User: Which surface of the target does this nanobody cover? The target is a DNA-binding helix-turn-helix protein from the Terrabacteria group.

Target: MDVRNKIKQIRLQSLLSQQDFAKQINVSFCTVNRWENGKAIPNYKALSNIKDFCKKRGIAFDVDIIHVEESK

Starting nanobody: QLQLVESGGGLVQAGGSLRLSCTASGSVEIMGWFRQGPGKEREFVAVINSDGDDTYYVDSVKGRFTISRDNAKNTLYLQMNSLKSEDTAVYYCAAMRKEGGEHYEYWGKGTRVTVSS

A model of the two together, with the target as the first chain:
Amino acid sequence: MDVRNKIKQIRLQSLLSQQDFAKQINVSFCTVNRWENGKAIPNYKALSNIKDFCKKRGIAFDVDIIHVEESK
Amino acid sequence: QLQLVESGGGLVQAGGSLRLSCTASGSVEIMGWFRQGPGKEREFVAVINSDGDDTYYVDSVKGRFTISRDNAKNTLYLQMNSLKSEDTAVYYCAAMRKEGGEHYEYWGKGTRVTVSS
């Protein structure tokens, strides 16, 4: 499962639009849109914010799949 | 308080079909279906946006399940075809409603689907 599909799955499991999800993880709407369209990969700060979001909502977070080379 | 009421669950043989419905007591934005199988955590099944034209499914149900909605009736549907024993679960309707700038999640009590071999 690639990171785009995982991010979209997390967002949709939370019943959030791209704009509302972006607000909750402190990034722009355009950033989330680019992730889900395969135009960008989240950096490690964004992944950390997504991890915290998932923890609050009880969503399983697969660190190995989401912990990409961009974490530096 | 918004209420979501599921219906349409039951016992069905593998390979069969079943249609679930969920009626909301008022307008809602994004709606979706989740399920919890025996001894498992609740998992995402399918979601549909407010207009009904953007849908997303978990990979295990793609091509077999179809989510749809009728906004005139505030009703969400899940058409389940080619059912497998792995689809046995309590199916929950969920919806998001934006009230006063805040997002609120609402959940139904669930409807049981049992798929026998």

Advisor: The modelled site is a helix near the target's N-terminus, the loop after it and the start of the next helix. Structures and binding changes alike are computed from predicted interfaces, not measured. Nanobody numbering is sequential, not an antibody scheme. Each variant is built on, and compared with, the best design so far, called the reference.

User: True or false: the G32L+V47T+Y56F variant and the starting design bind about equally?

Advisor: False; the variant is predicted to bind worse. Neither design can be placed on the target with confidence, so contacts cannot explain the difference.

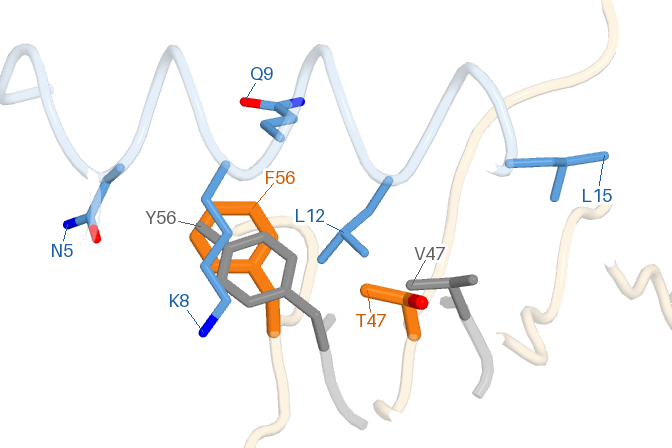
Y56F and V47T near target Asn5, Lys8, Gln9, Leu12 and Leu15, with old side chains gray, new ones orange and target residues blue. Only one of the repeated predictions is pictured each time, with dashes for its possible hydrogen bonds; the text follows the consensus of the predictions, so the two can differ.

User: Say what V47M does to the interaction.

Advisor: It loosens the predicted interaction. A compact, branched side chain just ahead of the binder's CDR2 loop becomes long and flexible, but the binding geometry is uncertain with either.

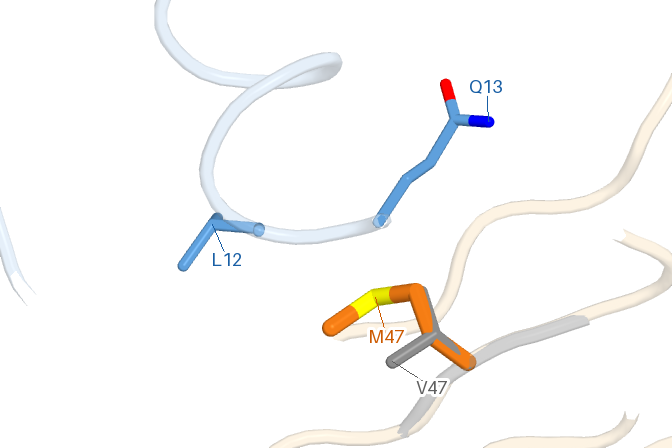
V47M near target Leu12 and Gln13, with the old binder laid onto the new pose.

User: Would I30W make a stronger or weaker binder?

Advisor: Weaker, by prediction. It puts a bulky aromatic ring in CDR1, again with no dependable model of the complex to show why that matters. The starting design remains the reference.

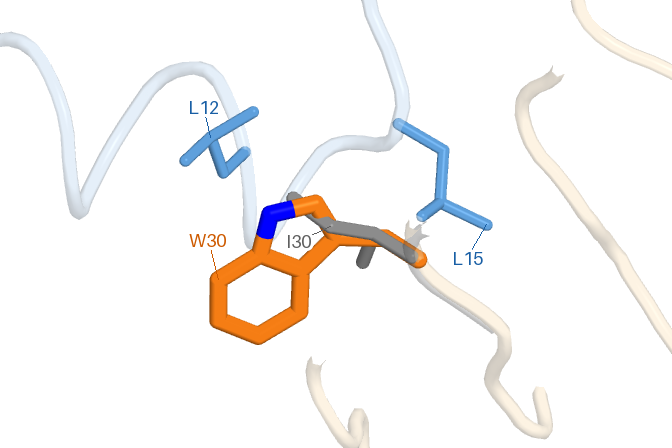
I30W near target Leu12 and Leu15, with the old binder laid onto the new pose.

User: Does T55I enhance binding?

Advisor: Yes, predicted binding improves greatly, and this variant becomes the reference. The nanobody now takes a defined position on the target, although its Ile55 makes no consistent contact there. Replacing threonine with a fully hydrophobic side chain may steady the CDR2 region, but that is an inference the contacts cannot confirm.

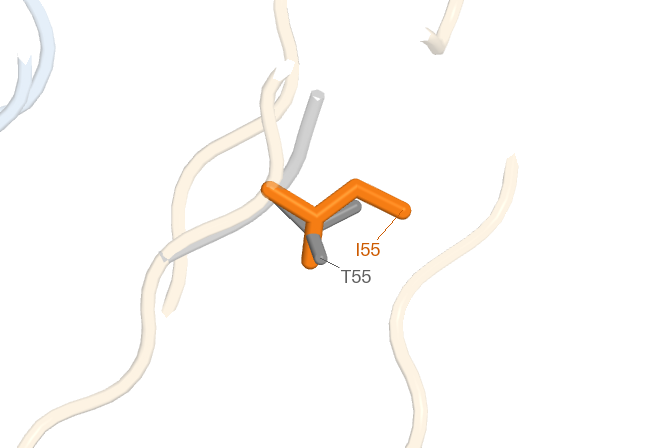
T55I, with the old binder laid onto the new pose and no target residue close enough to draw.

User: Suppose I claim that N49S+K98Y+H103R and the reference bind about equally. True or false?

Advisor: False; the variant is predicted to bind better, and all three substitutions join T55I in the reference. Binder Ser49 rests against target Leu12, as the asparagine does. Where Lys98 has no lasting contact, Tyr98 lies against target Ser17 and hydrogen-bonds to it and to Asp20. Arg103 keeps the histidine's contact with target Asp20, adds one with Leu16, and hydrogen-bonds to the backbone of Ser14 and Leu15.

Arginine suits the exposed carbonyls typical of a helix end, and a tyrosine hydroxyl can both donate and accept hydrogen bonds. These bonds plausibly explain the gain, though no single substitution can take the credit.

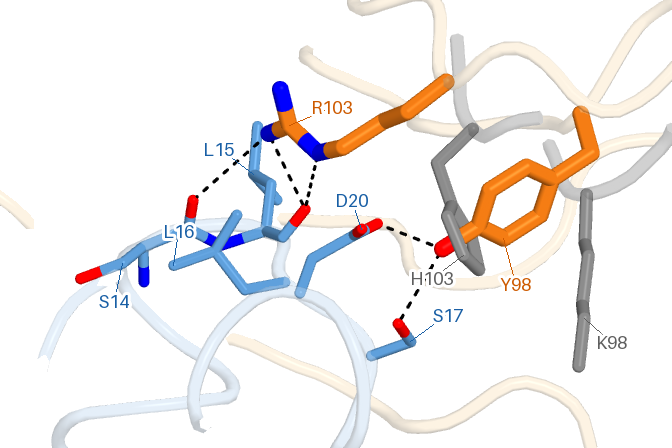
H103R and K98Y with target Ser14, Leu15, Leu16, Ser17 and Asp20.

User: What does S49F do to the interaction?

Advisor: It loosens the modelled interaction severely. Binder Ser49 sits against target Leu12, and with phenylalanine there the nanobody has no reliable placement. Since serine and asparagine both fit, the ring probably needs more room than is available.

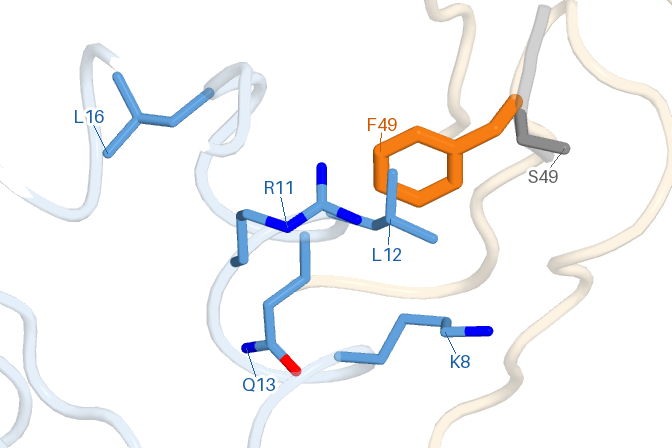
S49F laid onto the earlier design's pose, near target Lys8, Arg11, Leu12, Gln13 and Leu16.

User: With I30Q+M96V+Y98T, would you call the binder stronger or weaker?

Advisor: Much weaker, in the prediction. Binder Ile30 touches target Leu12, Leu15 and Leu16, whereas the polar Gln30 keeps only Leu15. Val96 settles against target Leu15, where Met96 only grazes Leu15 and Ser17. The short Thr98 loses the tyrosine's bonds to target Ser17 and Asp20. Elsewhere, binder Val47 parts from target Gln13, and binder Glu105 from target Leu15. Poorer cover of the leucines and lost hydrogen bonds may both contribute.

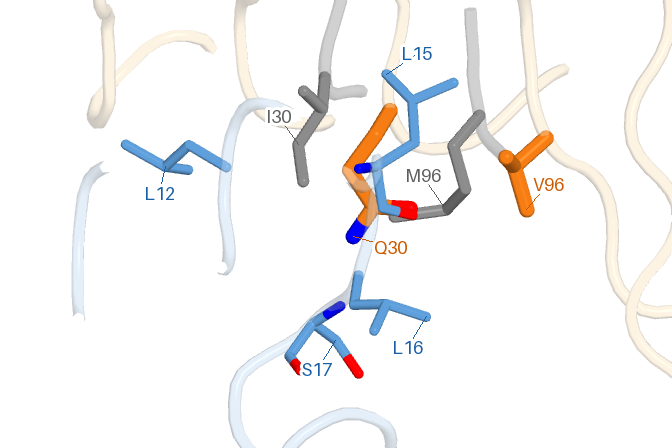
I30Q and M96V with target Leu12, Leu15, Leu16 and Ser17.

User: Does S49T+Y56T+R103T enhance binding?

Advisor: No, it sharply reduces predicted binding. Binder Thr49 still meets target Leu12. However, Tyr56 lies along target Lys8, Gln9 and Leu12 and hydrogen-bonds to Asn5, while Thr56 reaches only Gln9. Thr103 hydrogen-bonds to target Asp20 but gives up the arginine's backbone bonds and its Leu16 contact.

Binder Phe34 and Met96 gain packing on target Leu15 and Ser17, respectively. Against that, binder Ile30 leaves target Leu16, Val47 leaves target Gln13, and Tyr98 loses its bond to target Ser17. Threonine seems too short at 56, at 103 or at both.

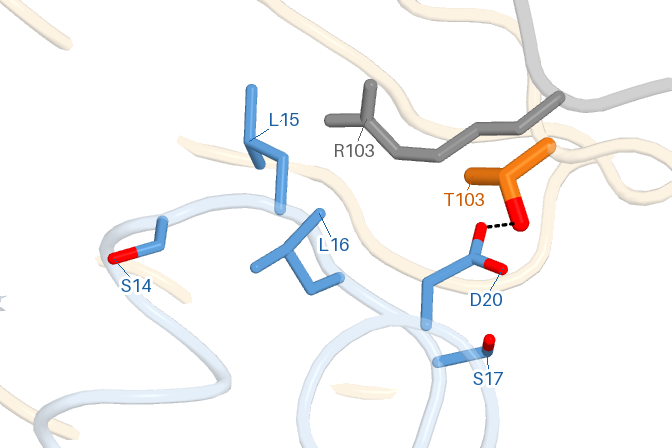
R103T with target Ser14, Leu15, Leu16, Ser17 and Asp20.

User: True or false: S49N+Y56F+E105N binds about as well as the reference?

Advisor: False; it is predicted to bind far worse. Binder Asn49 loses hold of target Leu12, although asparagine makes that contact in an earlier design. Phe56 stays on target Gln9 and Leu12, but loses Lys8 and lacks the hydroxyl that bonds to Asn5. Asn105 keeps the glutamate's contact with target Leu15 and adds a bond to its backbone, while binder Arg103 loses its backbone bonds to target Ser14 and Leu15. The two side chains may compete for that backbone, but the effects cannot be separated.

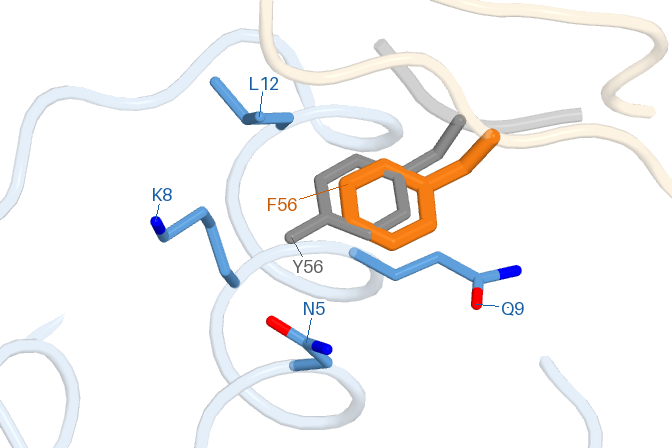
Y56F with target Asn5, Lys8, Gln9 and Leu12.

User: Say how D54Y+Y98R+R103D affects the interaction.

Advisor: It greatly loosens the predicted interaction, leaving no trustworthy arrangement of the complex. In the reference, binder Asp54 forms a salt bridge with target Lys8, while Tyr98 and Arg103 engage the target's loop and Asp20. Aspartate at 103 cannot donate the arginine's hydrogen bonds and might repel target Asp20, though the other substitutions may share the blame.

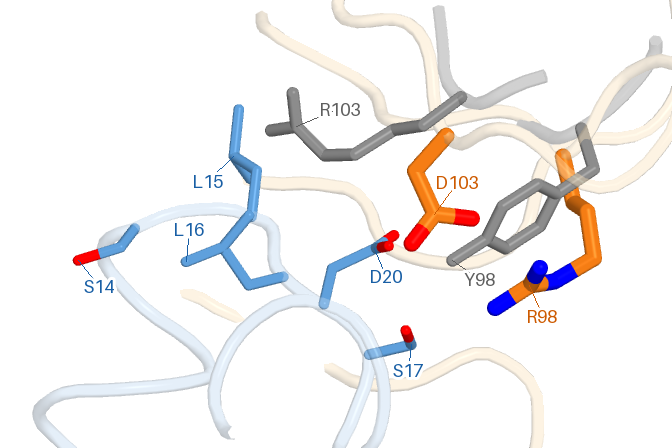
R103D and Y98R laid onto the earlier design's pose, near target Ser14 through Ser17 and Asp20.

User: Would I30W+V47M+R103V give a stronger or weaker binder?

Advisor: Far weaker, as modelled, and its position on the target becomes uncertain. Binder Ile30 covers the target's leucines and Val47 touches target Leu12 and Gln13, so larger side chains could crowd both spots. Valine's side chain also cannot replace the hydrogen bonds of Arg103. Consistent with this, I30W and V47M each fare worse alone in the starting design.

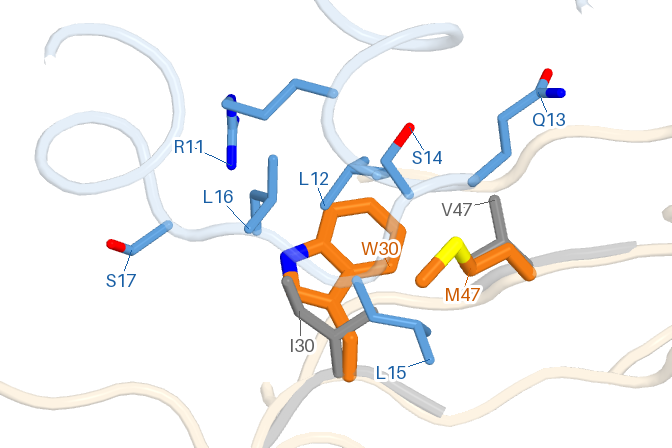
I30W and V47M laid onto the earlier design's pose, near target Arg11 through Ser17.

User: Does V47F enhance binding?

Advisor: No, computed binding falls steeply. The fit of binder Val47 against target Leu12 and Gln13 gives way to a complex with no clear geometry. As methionine is also unfavorable here, space is probably limited.

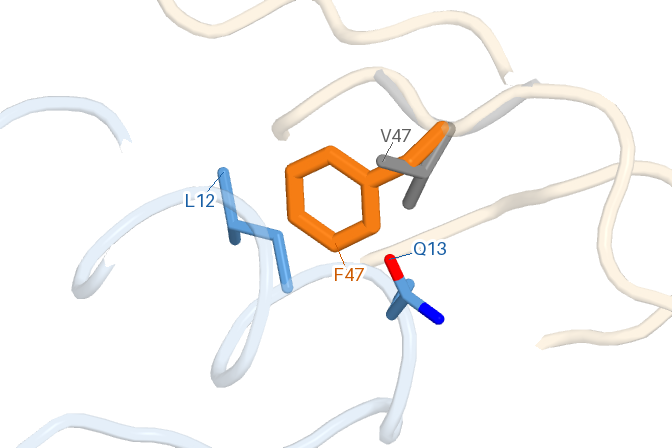
V47F laid onto the earlier design's pose, near target Leu12 and Gln13.

User: The Y98R variant and the reference bind about equally. True or false?

Advisor: True, according to the prediction, so the reference keeps Tyr98. The tyrosine's hydrogen bonds to target Ser17 and Asp20 are exchanged for a salt bridge with Asp20, which apparently compensates. Charge alone may not suffice, since lysine here finds no stable partner in an earlier design.

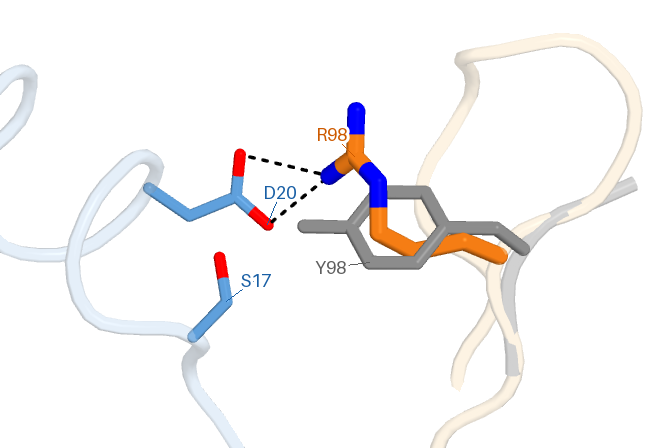
Y98R with target Ser17 and Asp20.

User: What does D54Y+Y56L+M96W do to the interaction?

Advisor: It loosens the predicted interaction drastically, and the nanobody can no longer be placed reliably. The variant removes the charge that pairs binder Asp54 with target Lys8, along with the Tyr56 ring and hydroxyl that span the target helix from Asn5 to Leu12. It also adds bulk where binder Met96 brushes target Leu15 and Ser17. Any of these could be responsible.

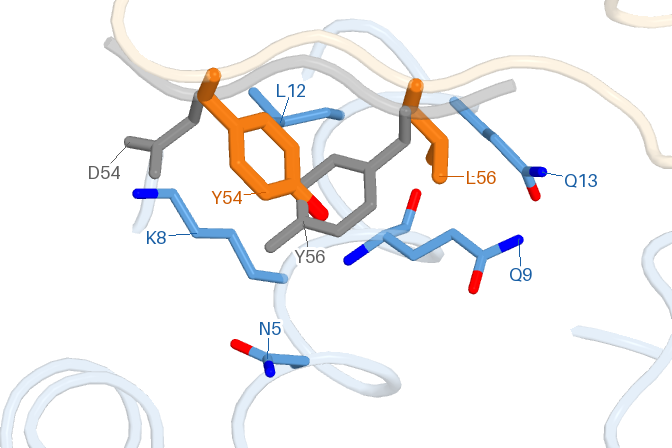
Y56L and D54Y with target Asn5, Lys8, Gln9, Leu12 and Gln13.

User: If D54S is made, is the binder stronger or weaker?

Advisor: Neither; predicted binding is comparable, and Asp54 stays. Binder Ser54 hydrogen-bonds to target Lys8 in place of the aspartate's packing and salt bridge. This suggests that a small polar partner for the lysine is enough, even without a charge.

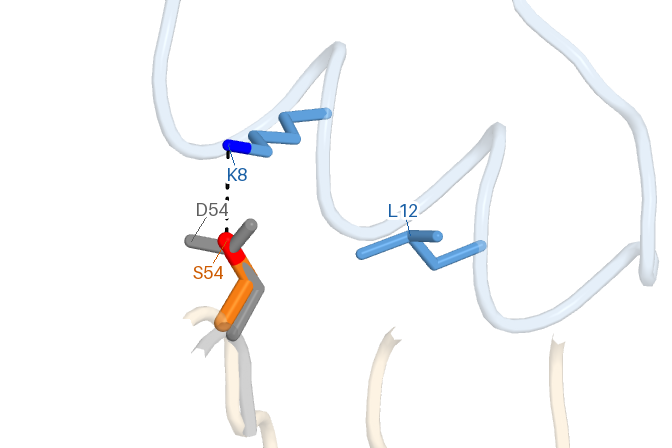
D54S with target Lys8 and Leu12.

User: Does S50R+D53V+E102R enhance binding?

Advisor: No, expected binding is essentially unaltered, and the reference stands. None of these binder positions has a persistent target contact before or after, which probably explains why such a large shift in charge is tolerated.

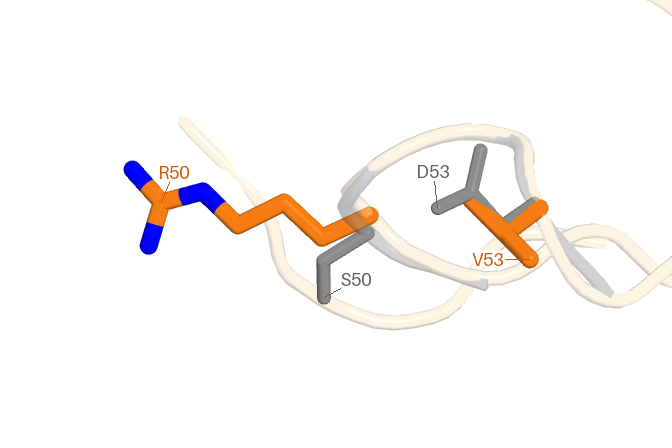
S50R and D53V, with no target residue close enough to draw.

User: True or false: D51S binds about as well as the reference?

Advisor: True; the two are predicted to bind similarly, and the substitution is not kept. Neither aspartate nor serine at binder position 51 engages the target steadily, so there seems little to gain or lose.

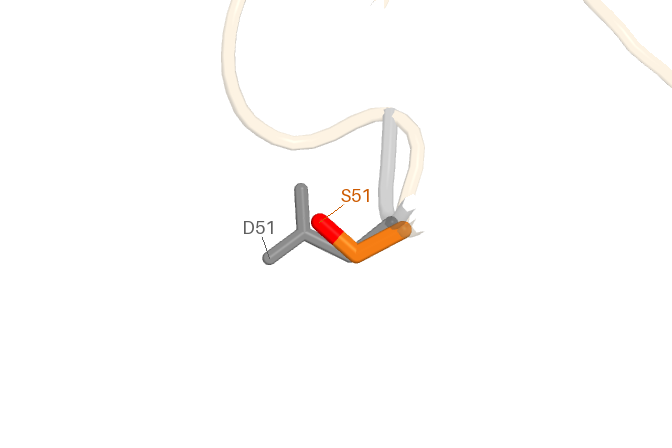
D51S, with no target residue close enough to draw.

User: Which design is best overall?

Advisor: The one carrying N49S+T55I+K98Y+H103R. It is predicted to bind far better than the start, with moderate confidence in its modelled interface.

Its sequence: QLQLVESGGGLVQAGGSLRLSCTASGSVEIMGWFRQGPGKEREFVAVISSDGDDIYYVDSVKGRFTISRDNAKNTLYLQMNSLKSEDTAVYYCAAMRYEGGERYEYWGKGTRVTVSS

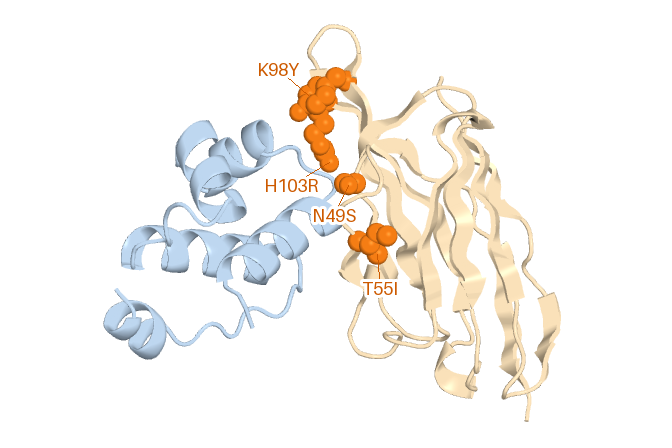
The whole final complex, with the target pale blue, the binder pale orange and side chains that differ from the start as orange spheres.

User: What does this target want from a binder?

Advisor: The predictions favor compact side chains over target Leu12, Leu15 and Leu16: hydrophobic Ile30 and Val47, and a small residue such as Ser49. Binder Phe44 and Glu105 add packing on target Gln13 and Leu15, respectively. Ile55 is strongly favored, apparently for an indirect reason.

Polar contacts flank that patch. On one side, the models favor Tyr56 along the target helix, bonded to Asn5, and aspartate or serine at 54 for target Lys8. On the other, they favor Arg103 against the backbone of target Ser14 and Leu15, and tyrosine or arginine at 98 for target Asp20.

They disfavor added bulk at binder positions 30 and 47, and a ring as large as phenylalanine at 49. Replacing Tyr56, shortening 98 or 103, or placing tyrosine at 54 also looks risky, though that evidence comes only from combined substitutions.